# A minibinder against a PqqD family chaperone

The starting design is an 81-residue minibinder that lays its first two helices across the strands and neighbouring loops of a PqqD family peptide modification chaperone from Nocardioides yefusunii.

Target: MSNAADAPLPAAPAAGSGALSHSPDVAHTSVDPSGRHALVDLSSPSTPPRILAGPAAVIWECVDGSRDRAAVVAAVADEVGLSPDEVRDDVEGFVGELLGLGLLREGPA

Starting design: SKILIKEFKKTFEEYQKTGSKEIALELLKVIKKIFNSMSDEEIAQHLVGEDAIEEFFSKDFKPPRLFLLEVINGLLYILLQ

Binder residues F8, F12, L27 and I31 gather around the target's P49, while binder L28 lies on the strand surface near target V40. Further along, binder D40 forms a salt bridge with target R36, and binder F67 meets target P55 and F94. The structures are computed, and the effects on binding, however believable, are forecasts rather than measurements.

Mutations always refer to the binder. Each design is built on and compared with the baseline, the best design up to that point.

## Helices 1 and 2 on the target's strands and loops

F12Q/E26K replaces a helix 1 phenylalanine that rests on target P48 and P49, and a helix 2 glutamate with no steady target contact. The pair is predicted to boost binding and becomes the baseline. The pose shifts, Q12 only grazes the prolines, and K26 stays clear of the target. These contacts do not explain the gain.

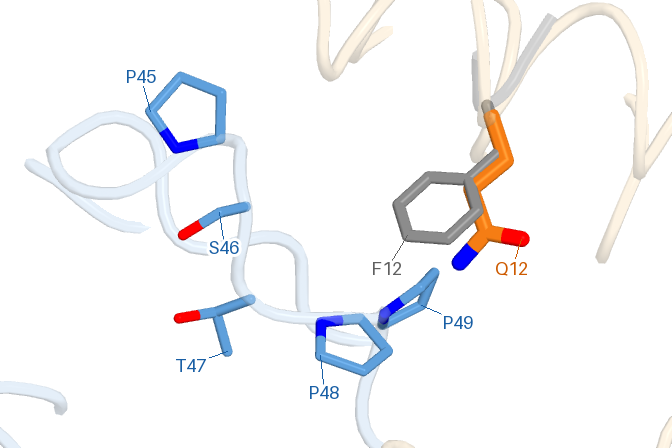
F12Q beside target P45 to P49, with the old side chain gray, the new one orange and the target's residues blue. The close-ups each come from a single predicted structure, whose polar contacts are dashed; the text counts only contacts that most of the models share.

In Y15G/K32Y, the helix 1 tyrosine being replaced covers target V40 and P45 and hydrogen-bonds to the backbone of D41; the helix 2 lysine leans on target V31. Predicted binding is sharply diminished, and no reliable pose emerges. Glycine removes the side chain and tends to loosen helices, though the bulky Y32 could also contribute.

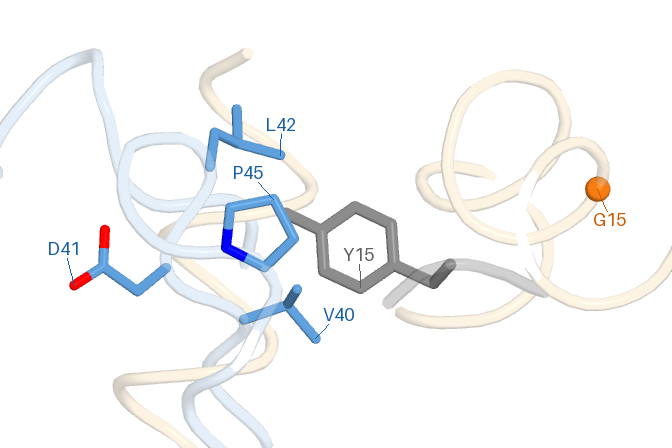
Y15G overlaid on the baseline pose, near target V40, D41, L42 and P45.

Y15M/I31P changes the same tyrosine along with a helix 2 isoleucine that sits against target A38 and P49. This is predicted to diminish binding greatly, leaving the placement uncertain. Proline is the natural suspect because it interrupts a helix's backbone hydrogen bonds, but its effect is not separated from that of M15.

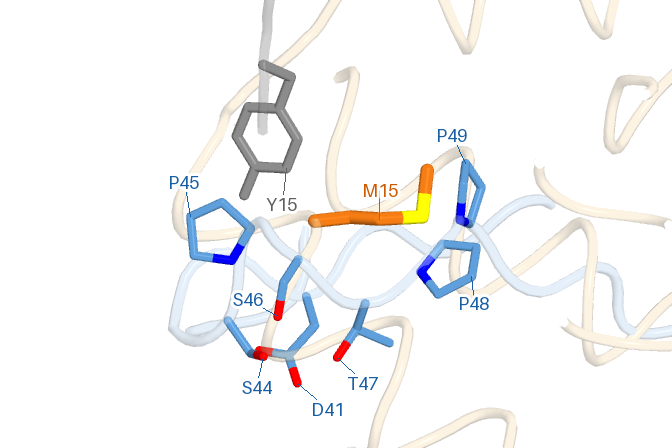
Y15M overlaid on the baseline pose, near target D41 and S44 to P49.

K32R/E70V alters the lysine on target V31 and a strand 1 glutamate touching target P55. Predicted binding is essentially unchanged, so the baseline stays. R32 keeps V31 and hydrogen-bonds to target T29, while V70 only brushes target P49, R50 and I51. The pose shifts and binder L66 leaves target D90, so gains and losses may cancel.

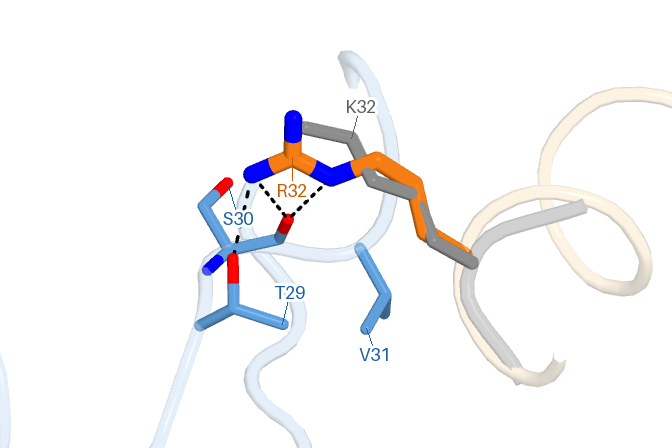
K32R beside target T29, S30 and V31.

A24I/L28T acts on helix 2, where A24 lightly touches target V40 and L42, and L28 spreads over target A27, H28, T29, A38 and V40. The result is a large drop in predicted binding, with no dependable pose. Isoleucine may crowd a space suited to alanine, and both new residues branch near the backbone, which helices accommodate less readily.

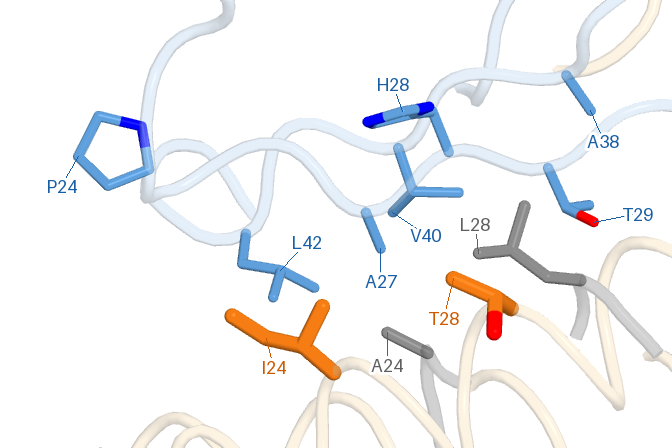
L28T and A24I among target P24, A27, H28, T29, A38, V40 and L42.

L28K/L69I/V71Q changes that leucine and two strand 1 residues: L69, without a steady target contact, and V71, which skims target A53. Together they are predicted to diminish binding severely, and the complex cannot be placed with confidence. A charge on the largely nonpolar patch under position 28 is plausibly costly, though the strand mutations may matter too.

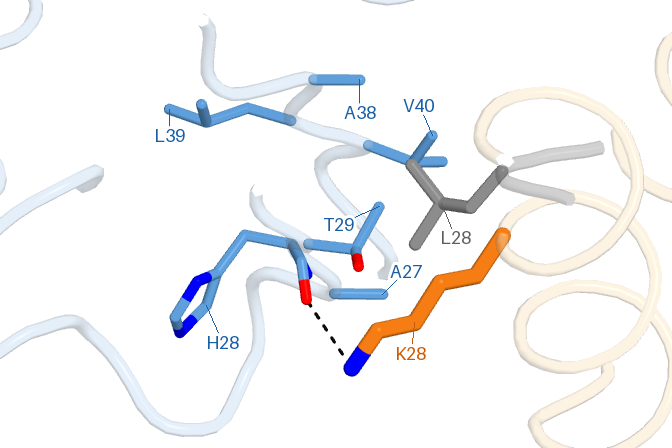
L28K facing target A27 to T29 and A38 to V40.

## The edges of the helical face

Q16Y/D40Y replaces a helix 1 glutamine that just reaches target P45 and S46, and the helix 3 aspartate paired with target R36. Modelled binding falls steeply, and no trustworthy pose is found. Tyrosine cannot form the salt bridge, which is a likely cost, although the added ring at 16 is not tested separately.

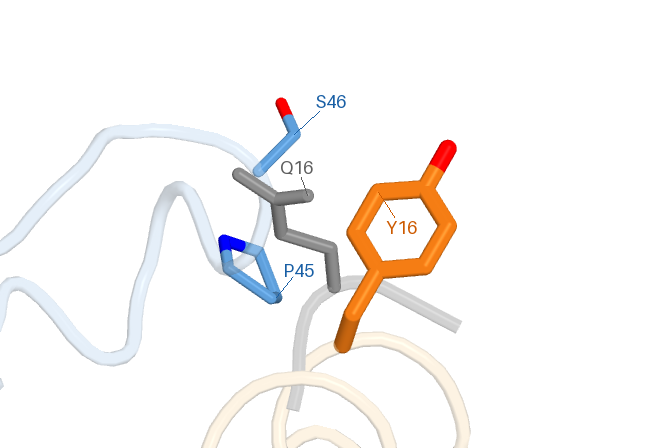
Q16Y next to target P45 and S46.

L28A/N36K shortens the leucine on the target's strands and replaces a helix 2 asparagine that hydrogen-bonds to the backbone of target V31. Here the prediction is much diminished binding, without a settled pose. Alanine may leave too much of the strand surface uncovered, and lysine would bring a positive charge toward the loop carrying target R36.

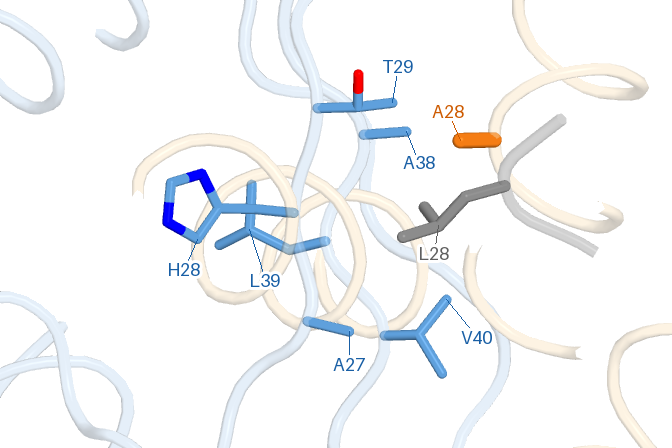
L28A overlaid on the baseline pose, facing target A27 to T29 and A38 to V40.

A24L/F67D enlarges the alanine near target V40 and L42 and replaces a strand 1 phenylalanine lying on target P55 and A56. Binding is predicted to be far weaker, and the binder has no convincing placement. Crowding at 24 or a charge against those nonpolar residues could each account for it.

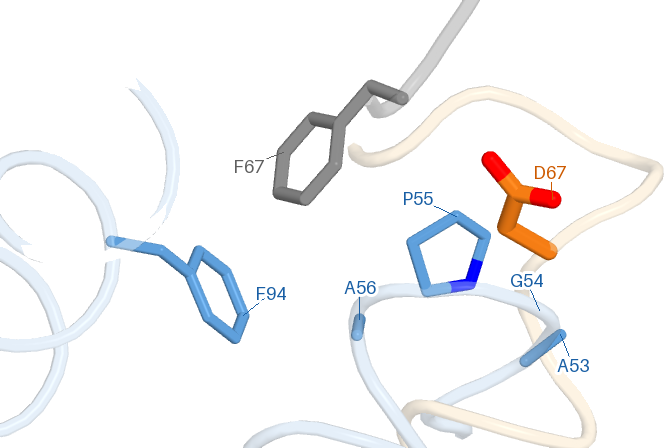
F67D overlaid on the baseline pose, near target A53 to A56 and F94.

Q12F/N36Q restores the original ring where glutamine grazes target P48 and P49, and lengthens the asparagine bonded to target V31. The combination is predicted to diminish binding and is not kept. F12 packs on target T47, P48 and P49, and binder Y15 gains target L42, but Q36 loses the hydrogen bond. The pose also shifts, taking binder L66 off target D90. Extra aromatic contact evidently does not guarantee a better prediction.

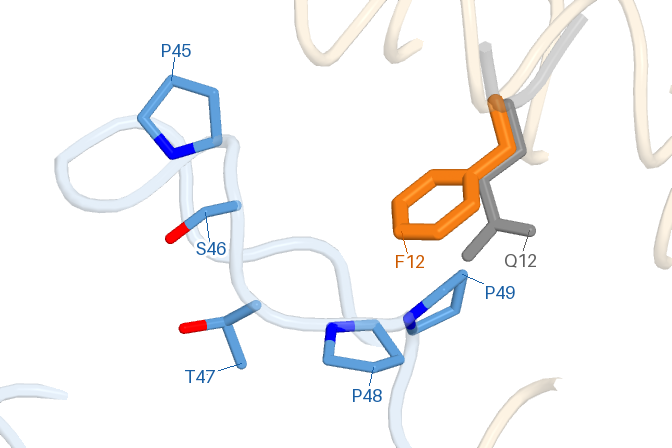
Q12F beside target P45 to P49.

## Helix 4, the binder's strands and the helical core

E55V/L66I/L79K spans three regions. In helix 4, E55 touches target T47 and P48 and forms a salt bridge with R50; loop residue L66 lies on target P55, I59 and D90; and L79, in strand 2, has no steady target contact. This design is predicted to boost binding and takes over as the baseline. The pose moves, and none of the new side chains holds a steady contact. The cause is unclear from the interface, though a lysine at 79 may suit solvent better than leucine.

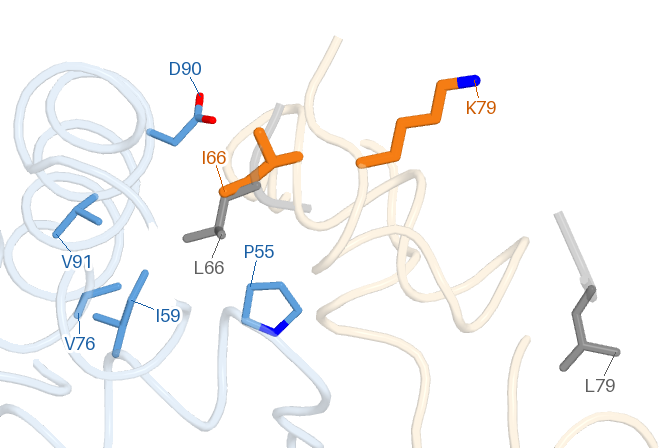
L66I and L79K, with target P55, I59, V76, D90 and V91.

F35Q/V55I replaces a helix 2 ring lying against target V31, R36 and I51, and enlarges the valine that makes no steady contact. No real change in binding is predicted, and the baseline stands. Q35 retains V31 and I51 and hydrogen-bonds to R36, while I55 reaches I51. Binder F56 gains a backbone hydrogen bond with target A53, but binder K32 and N36 lose their hold on target V31. This mixed polar and nonpolar patch seems to accept an amide as well as a ring.

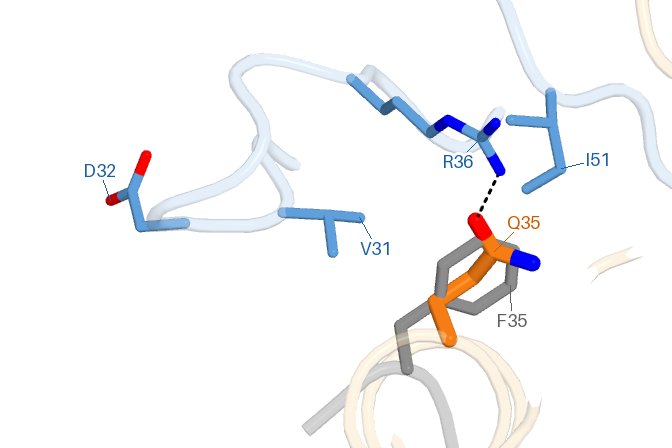
F35Q among target V31, D32, R36 and I51.

F8D/A24E puts acids in place of the helix 1 phenylalanine on target P49 and the alanine near target V40 and L42. These are predicted to diminish binding heavily, and no credible pose remains. Both charges would face nonpolar surfaces, probably giving up water without gaining a partner.

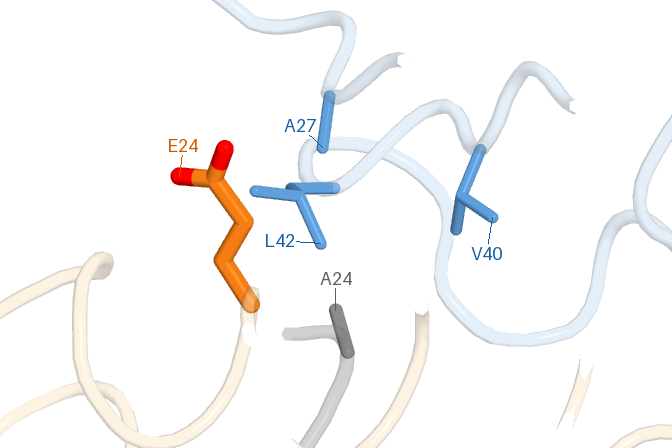
A24E near target A27, V40 and L42.

I5T/L75Q makes two residues polar, one in helix 1 and one in strand 2, neither in steady contact with the target. The pair is predicted to boost binding greatly and is carried forward as the baseline. T5 and Q75 also stay off the target, but the pose shifts: binder F56 gains target R36 and A53, and binder F61 gains target V91. Meanwhile binder F35 leaves target R36, and binder N36 loses its hydrogen bond. The benefit is presumably indirect, through how the binder folds or seats itself.

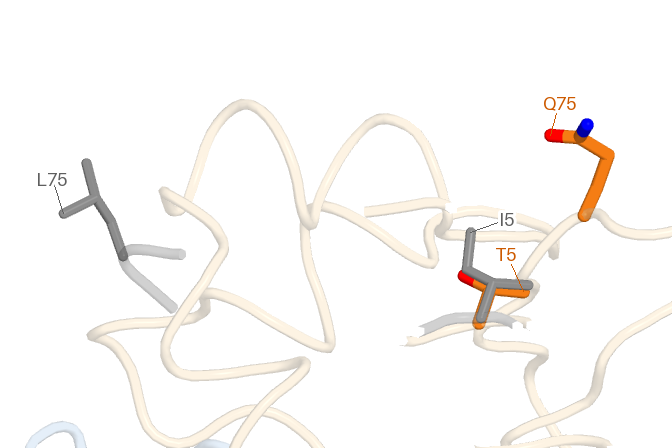
I5T and L75Q, with no target residue close enough to be drawn.

## Side chains along target T29, V40 and P49

Y15E/K32Q changes the tyrosine on target V40, D41 and P45 and the lysine on target V31. Predicted binding holds about level, leaving the baseline in place. E15 keeps only V40, whereas Q32 retains V31 and hydrogen-bonds to target T29 and the backbone of S30. Binder Q16 also bonds to the backbone of target P45. These additions may offset the missing ring, so tyrosine is not indispensable on this baseline.

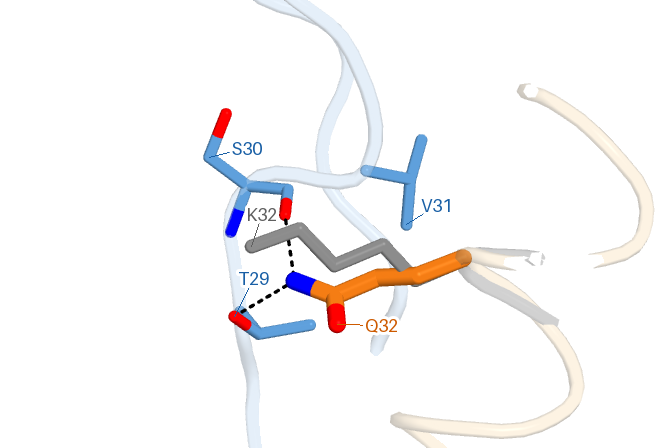
K32Q beside target T29, S30 and V31.

F8M/G19K replaces the ring on target P49 and a loop glycine that skims target P45. The predicted effect on binding is negligible, and neither mutation is kept. M8 only brushes P49, K19 rests on P45, and binder L69 gains target P49 as binder I31 loses target A38. Methionine probably preserves enough nonpolar character, which aspartate would not.

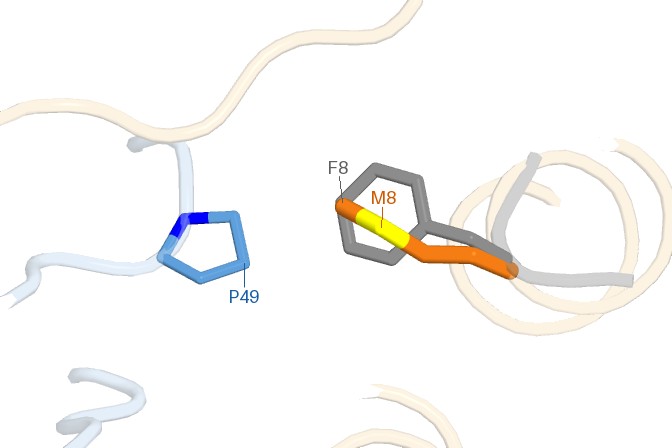
F8M next to target P49.

L28T/F35L shrinks the leucine on the target's strands and the phenylalanine on target V31 and I51. Binding is expected to stay much the same, so the baseline is retained. T28 keeps its partners except target A38, L35 keeps V31 and I51, and binder Y15, A24 and L25 add packing nearby. Tolerance of threonine here points toward A24I as the problem in A24I/L28T, although the baselines differ.

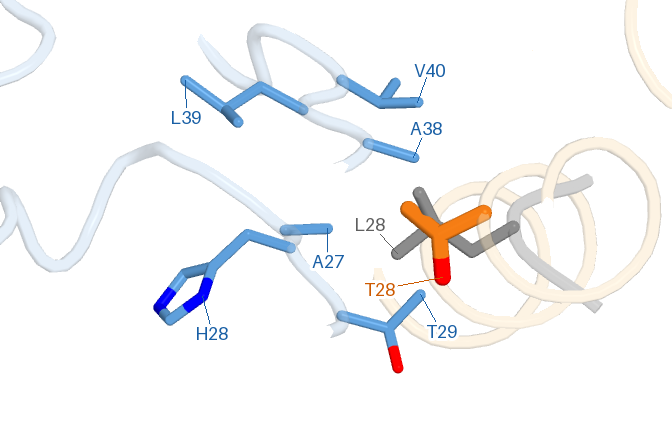
L28T facing target A27 to T29 and A38 to V40.

Q12D/L68D introduces acids at the glutamine grazing target P48 and P49 and at a strand 1 leucine on target P48. This leaves predicted binding about where it was, and the baseline does not change. D12 skims P49 and D68 still touches P48. Binder Q16 and L69 gain target S46 and P49 respectively, while binder Q81 loses its hydrogen bond to target R50. Both acids may be exposed enough to stay hydrated.

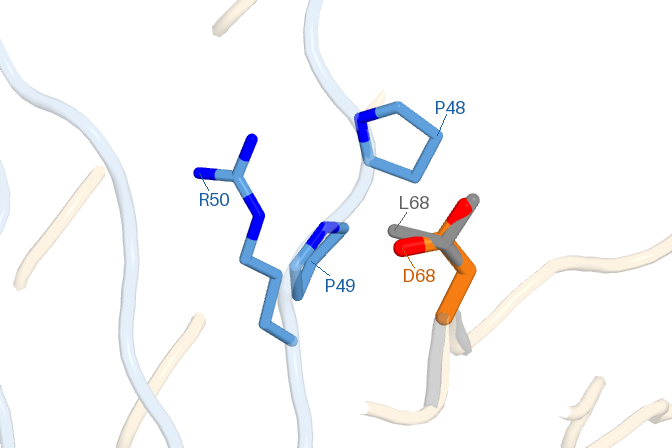
L68D beside target P48, P49 and R50.

## The interface as a whole

The best design combines F12Q/E26K, E55V/L66I/L79K and I5T/L75Q. It is predicted to bind far better than the start, with a confidently modelled interface.

Final design: SKILTKEFKKTQEEYQKTGSKEIALKLLKVIKKIFNSMSDEEIAQHLVGEDAIEVFFSKDFKPPRIFLLEVINGQLYIKLQ

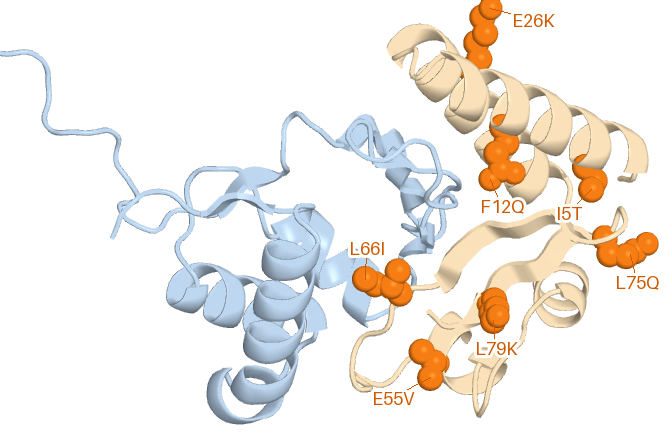
The final complex, with the target pale blue, the binder pale orange and side chains that differ from the start as orange spheres.

The predictions favor a binder that covers the target's strands and P49 with mostly nonpolar side chains, here F8, L27, L28 and I31, with Y15 over target V40 and P45. Binder D40 supplies an acid for target R36, and binder F56 packs on target R36, I51 and A53. In the binder's loop, F61 and P64 cover the target's helical surface around P55, I59 and D90, and I66 now reaches target L52 and F94. Binder F67 and L69 make backbone hydrogen bonds with target I51 and P49, as in paired strands.

Some binder positions appear flexible: 8 accepts methionine, 28 threonine, 35 leucine or glutamine, 32 arginine or glutamine, and 12, 15 and 68 an acid. Position 24 looks best left small, since every enlargement comes with a large predicted loss. The predictions also lean against charges at 8, 28 and 67, alanine at 28, glycine or proline within the contacting helices, and removal of the acid at 40, although none of these is tested alone. Each predicted gain includes a hydrophobic residue turned polar and a shift in pose, so polar residues at the rim and away from the target deserve as much attention as added contacts.